A phenylalanine on a β-strand, flanked by a threonine and a tyrosine, marked the site in this study. It belonged to an RlpA-like protein double-psi beta-barrel domain-containing protein from Armillaria, and the binder was a helical miniprotein of 74 residues. All structures and effects on binding described here were computed, and none was measured.

Target sequence: MVSLKHYALSVALLSAVMINAFTGPSTFYTPYGFVPGACGVIAESDGVSLSISLYDSSAHCGESIQVQYNGRTITVKVADECTSCAANGIELAADAFQQLDSLNKGIIPVTWNYV

Starting binder: MDEYFRQLYEVTRDYVERAEGADPEEVMLIANQFIRHLVGPEYAELRRRLEAALRARDYDAFRRAMDEALARMQ

Predicted starting complex, target first:
């Protein structure tokens, strides 16, 4: 007895994940500046800063996001607020940005979601 | 010298040098990102110069202040 309930639940969960996806520009920050960010930690090489509106008063500090660009996917952890970012923008650690494209691009369009 | 800061400097310079041919929102984004990386009270005057140049769209003044920032970090 393969329940249609289990299949339907799986479909509903996939739909909920789709609602949480974001699209916007990504820049990069350098990993040196031994000053804790808005989350109270020094960002690491797998860190990301969120725009003011996305940061939402530290609501997502320590959470991970998956970032997608040109068929590449990375996972990074929210460590800071980016006051210079666009409304749906993020700022990846330079090491993380380099996994997606060259730093000489400066700004790349990404899609991301909380994981 | 942080190699990533040099790369940030170089990409910012490329956007600013193309400013009149580039997307204004992208130039503003990356220029403000550069300013944000000048951390500490010793850079306060330089940050103000960069901000003023950006508000005035004086990209020659912006580049000159960027070059001074790079020299101080070396």
């Amino acid at each position: 007895m393969v329940s249609l309930k289990h299949y339907a639940l799986s479909v509903a969960l996939l739909s909920a994940v789709m609602i949480n996806a974001f699209t916007g520009p990504s820049t990069f920050y350098t990993p040196y500046g031994f000053v804790p960010g808005a989350c109270g930690v020094i960002a690491e090489s797998d860190g990301v800063s969120l725009s003011i509106s996305l940061y939402d008063s530290s609501a997502h500090c320590g959470e991970s996001i998956q970032v997608q660009y040109n068929g590449r996917t990375i996972t990074v952890k929210v460590a800071d607020e980016c006051t210079s970012c666009a409304a749906n923008g993020i700022e990846l650690a330079a090491d993380a940005f380099q996994q997606l494209d060259s730093l000489n691009k400066g700004i790349i369009p990404v899609t991301w979601n909380y994981v | 010298m942080d190699e990533y800061f040099r790369q940030l400097y170089e990409v910012t310079r490329d956007y600013v040098e193309r400013a009149e041919g580039a997307d204004p929102e992208e130039v503003m984004l990356i220029a403000n990102q550069f300013i944000r990386h000048l951390v500490g009270p010793e850079y306060a005057e330089l940050r103000r110069r960069l901000e003023a140049a950006l508000r005035a769209r004086d990209y020659d003044a912006f580049r000159r202040a960027m070059d001074e920032a790079l020299a101080r970090m070396q």

In the starting model, the binder's first helix ran from Y4, beside target D95 and Q98, through L8 and V11, on the phenylalanine F28, to Y15, on target I107. Its second helix followed the target strand from P25 to Y29 and reached target E91.

The first trial, V11I/E26Y, ranked far lower than the starting design and gave no reliable complex. Binder V11 had fitted against target F28, N104 and G106, while binder E26 had rested on I107. Both replacements were larger, so crowding was a possible cause.

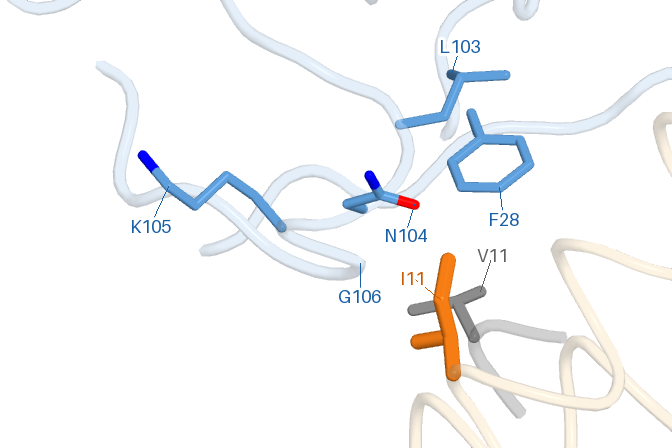
V11I beside target F28, N104 and G106, with the old side chain gray, the new one orange and target residues blue. The close-ups each come from a single predicted structure, whose polar contacts are dashed; only those that persist from model to model count as bonds in the text.

V11L/Y15F also came out far behind in the prediction, and its placement was uncertain. Phenylalanine lacked the hydroxyl with which binder Y15 could hydrogen-bond to the backbone of target K105, and leucine again enlarged position 11. Either might have unseated the first helix.

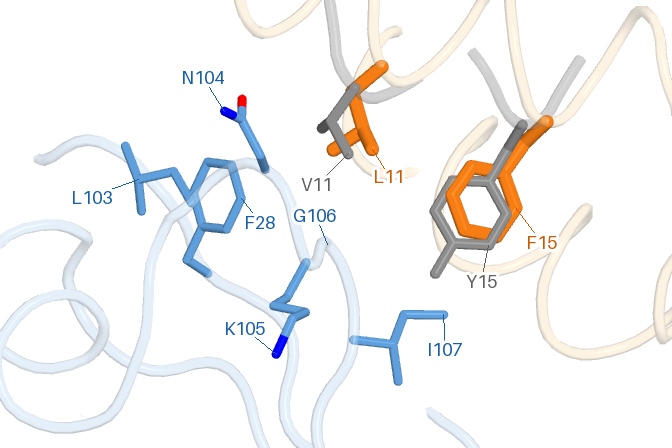
V11L/Y15F with target F28, N104, K105, G106 and I107.

F5I/L29I/N32R was predicted to diminish binding sharply, leaving no dependable model of the complex. Binder F5 and N32 had only grazed the target, whereas L29 had nestled among target P25, T27, C85 and I107. Isoleucine branches closer to the backbone and may have fitted there poorly, though it was not tested alone.

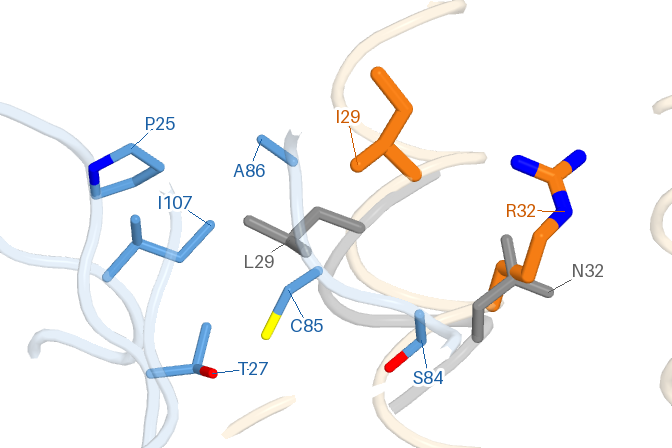
L29I/N32R laid onto the earlier pose, near target P25, T27, S84, C85 and I107.

D2E/Q33H ranked lower. Binder Q33 had hydrogen-bonded to target T27 and the backbone of F28. Histidine kept the backbone bond and added one to target E91, but gave up the bond to T27. Binder position 2 lost its faint contact, and the first helix slackened against target D95 and T30.

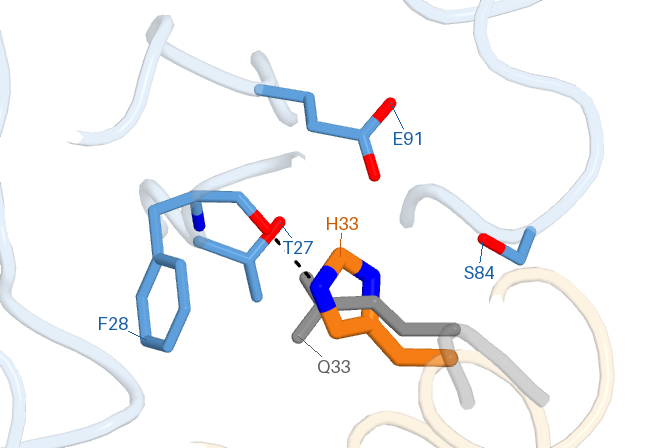
Q33H among target T27, F28, S84 and E91.

With Y4H/Q7M/H37E, the design again fell behind in the prediction. Binder Y4 had lain against target T30, P31, A94, D95 and L103, hydrogen-bonding to D95 and Q98. The shorter histidine kept the Q98 bond but lost D95 and P31, and binder Q33 came away from target T27. These losses apparently outweighed the new contact of M7 with target N104 and an added bond from E37 to target T30.

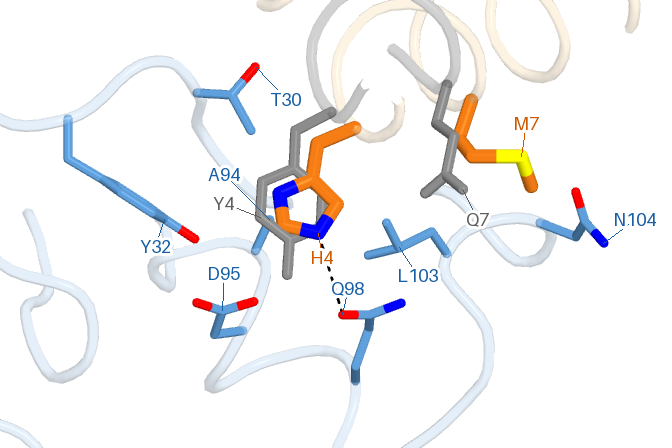
Y4H/Q7M near target T30, A94, D95, Q98, L103 and N104.

F5L/L29S/I30K ranked far lower and could not be placed with confidence. Binder L29 and I30 had together covered target I107, with I30 also against G106. A small hydroxyl side chain and a charged one were probably poor substitutes on this nonpolar patch.

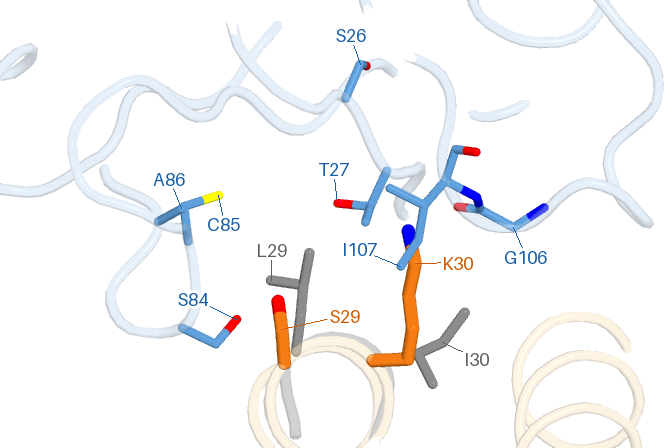
L29S/I30K laid onto the earlier pose, by target T27, C85, G106 and I107.

F5K/A22L was predicted to boost binding and became the running best. Lysine brushed target T30 much as phenylalanine had, and binder position 22, in a loop, had no lasting target contact before or after. Binder Y4 gained packing on target Q98, while L8 and H37 lost theirs on target T30. The contacts offered no clear explanation for the gain.

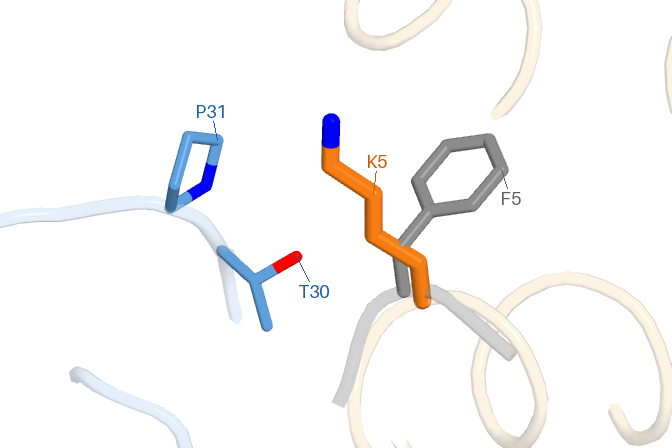
F5K next to target T30 and P31.

L8M/E26T/L29Q came out behind the running best in the prediction. Binder M8 reached target T30 as well as F28, T26 stayed on I107, and R36 gained a salt bridge to target D80. However, glutamine at binder position 29 lost target P25 and C85, and Y4 lost its packing on Q98. A polar amide in the leucine's place was a plausible source of the decline.

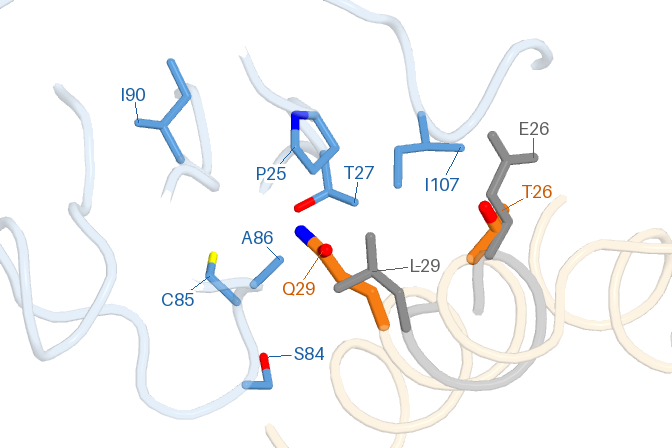
L29Q/E26T with target P25, T27, C85 and I107.

K5E/I30M ranked higher, and both changes were carried forward. Binder E5 only skimmed target T30 and P31. Methionine covered target G106 and I107 as isoleucine had, while binder L29 slipped off P25. The flexible nonpolar chain may have settled better over the glycine, but the contacts did not show which change helped.

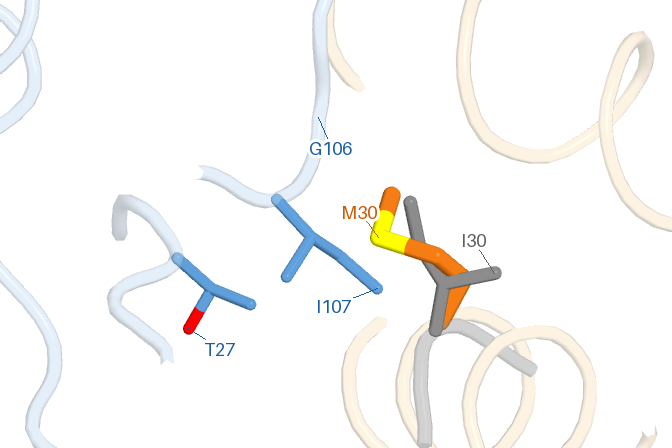
I30M beside target T27, G106 and I107.

D2E/Q33E left predicted binding about the same, and the running best stood. Glutamate at binder position 33 exchanged hydrogen bonds to target T27 and F28 for one to S84, and lay close to the like charge of E91. Binder E2 made no stable contact, but L29 and H37 recovered packing on target P25 and T30, respectively. Gains and losses may have cancelled.

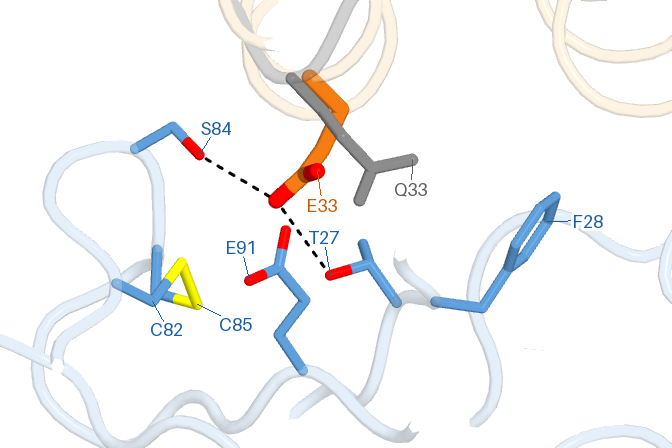
Q33E with target T27, F28, C82, S84 and E91.

E5Y/Q33E/L70W came out ahead in the prediction and became the running best. Tyrosine at binder position 5 now packed on target T30, the retained D2 gained a hydrogen bond to that threonine, and L29 returned to target P25. This time binder E33 kept the bond to target T27, although it still lay near E91. W70, in the binder's fourth helix, had no persistent target contact. Firmer contact around target T30 could have explained the gain, but no change was isolated.

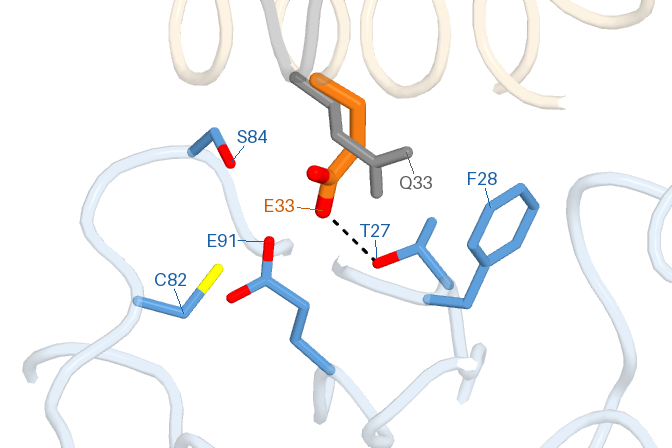
Q33E among target T27, F28, S84 and E91.

Y4W/N32L was predicted to diminish binding greatly, and no trustworthy arrangement emerged. Binder N32 had scarcely met target S84, so the likelier cause was at position 4. Tryptophan was bulkier than tyrosine and had no hydroxyl to offer target D95 and Q98.

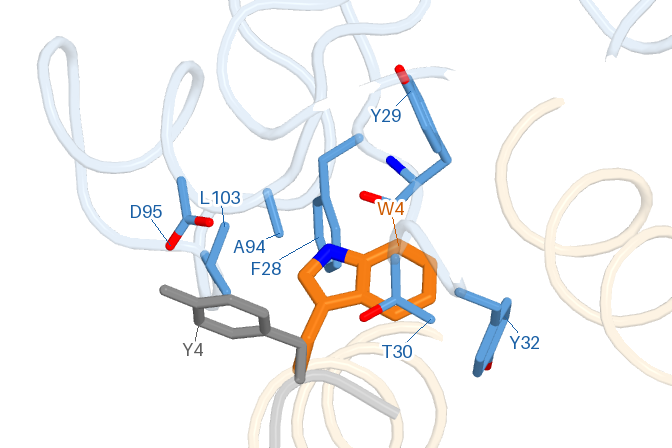
Y4W laid onto the earlier pose, near target T30, A94, D95 and L103.

Y4W/L8P likewise ranked far lower. Here the tryptophan lay against target T30 and F34, with a backbone hydrogen bond to T30, but it had left A94, D95, Q98 and L103. Binder P8 touched target F28 and T30, yet proline lacks the backbone NH that a helix needs. Distortion of the first helix might explain why D2 lost its bond to target T30 and V11 lost G106.

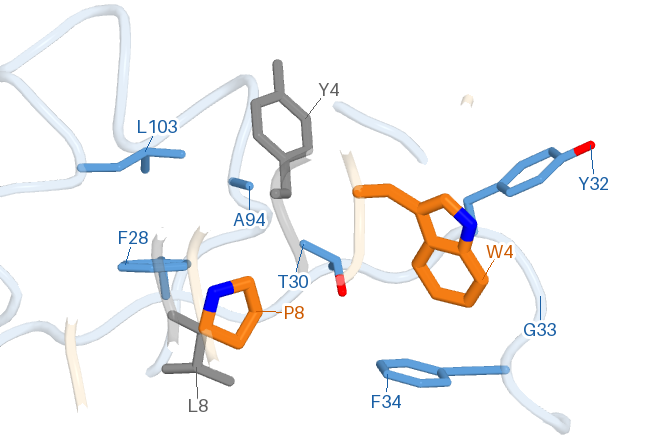
Y4W/L8P with target F28, T30, F34, A94 and L103.

E26Y/R36H came out behind in the prediction. Binder R36 had by then formed salt bridges with target D80 and E91 and a hydrogen bond to the backbone of E81. Histidine, shorter and mostly uncharged, merely rested on target S84, which probably accounted for the drop. Binder Y26 kept target I107 and added P25, hinting that V11I had been the more disruptive change in the first trial.

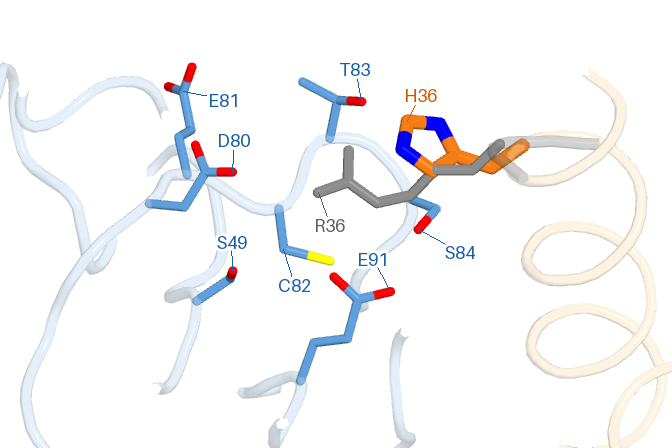
R36H near target D80, E81, S84 and E91.

L29R/E33K ranked far lower, with no credible docking. Lysine at binder position 33 might have been expected to complement target E91, but it came with an arginine in the largely nonpolar seat of binder L29. That misplaced charge could have masked any benefit.

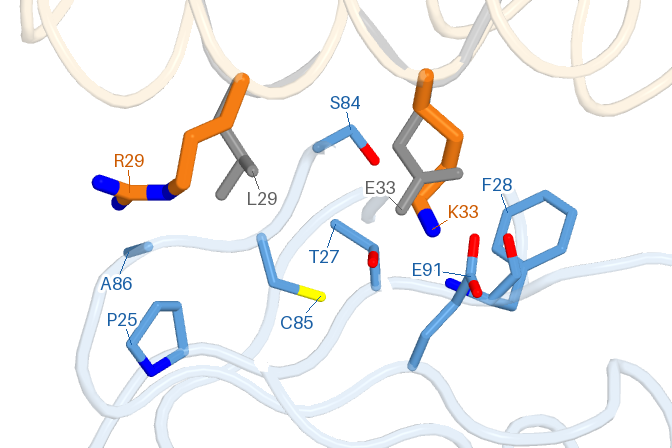
E33K/L29R laid onto the earlier pose, by target P25, T27, C85 and E91.

For Y4K/Q7E/L8P, predicted binding was greatly diminished and the binder's position was unresolved. The changes removed the ring and hydroxyl of binder Y4, put a charge where Q7 had leaned on target L103, and replaced L8, on target F28, with a helix breaker. Any of these could have contributed.

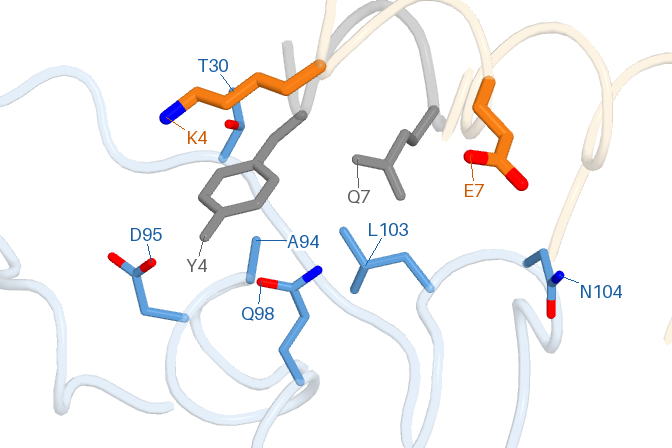
Y4K/Q7E laid onto the earlier pose, near target A94, D95, Q98 and L103.

Y4L/E33D came out far behind in the prediction. Leucine touched target T30, P31 and A94 but lost L103 and the hydrogen bonds to D95 and Q98. The shorter aspartate left target T27 for S84 while remaining near the negative charge of E91, and binder D2 lost its bond to target T30. Both helices thus gave up polar anchors, a likely reason for the size of the fall.

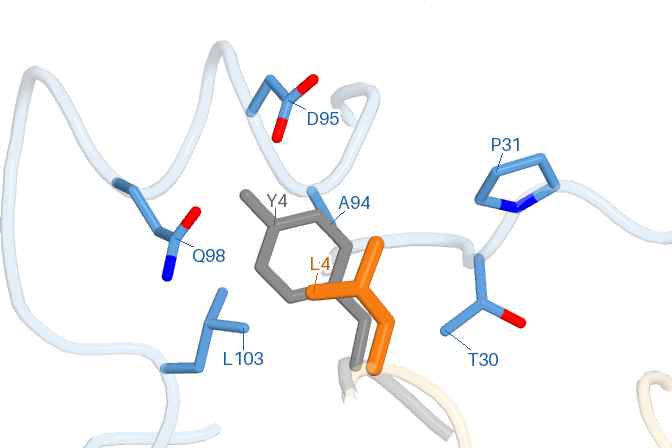
Y4L among target T30, P31, A94, D95, Q98 and L103.

The best design overall came from the eleventh trial and differed from the start by F5Y/A22L/I30M/Q33E/L70W. It ranked far higher than the starting design, and its interface was predicted with confidence.

Final binder: MDEYYRQLYEVTRDYVERAEGLDPEEVMLMANEFIRHLVGPEYAELRRRLEAALRARDYDAFRRAMDEAWARMQ

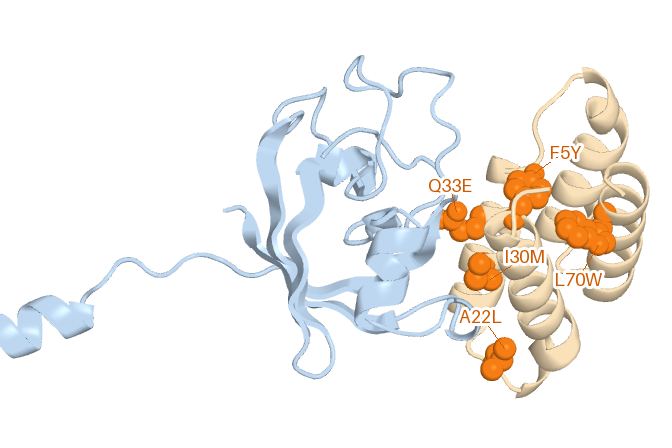
The final complex, with the target pale blue, the binder pale orange and side chains that differ from the start as orange spheres.

Because changes always came in groups, the preferences at single positions were inferences. On the binder's first helix, the predictions favored tyrosine at position 4, with its ring against target A94 and L103 and its hydroxyl able to reach D95 and Q98. They also favored keeping L8 and the compact V11 on target F28, and Y15 bonded to the backbone of target K105. Position 5 accepted varied side chains, and the best design paired a tyrosine there with D2 on target T30.

On the second helix, the predictions favored leucine at position 29, a nonpolar residue such as methionine at 30 over target G106 and I107, and arginine at 36 for the acidic D80 and E91. Position 33 suited glutamine or glutamate, long enough to hydrogen-bond to target T27, and H37 remained against target Y29 and T30. The changes to avoid, on this computed evidence, were replacing binder Y4 or L29, enlarging V11, shortening R36, putting proline in the first helix, and bringing charge onto the patch between target C85 and I107.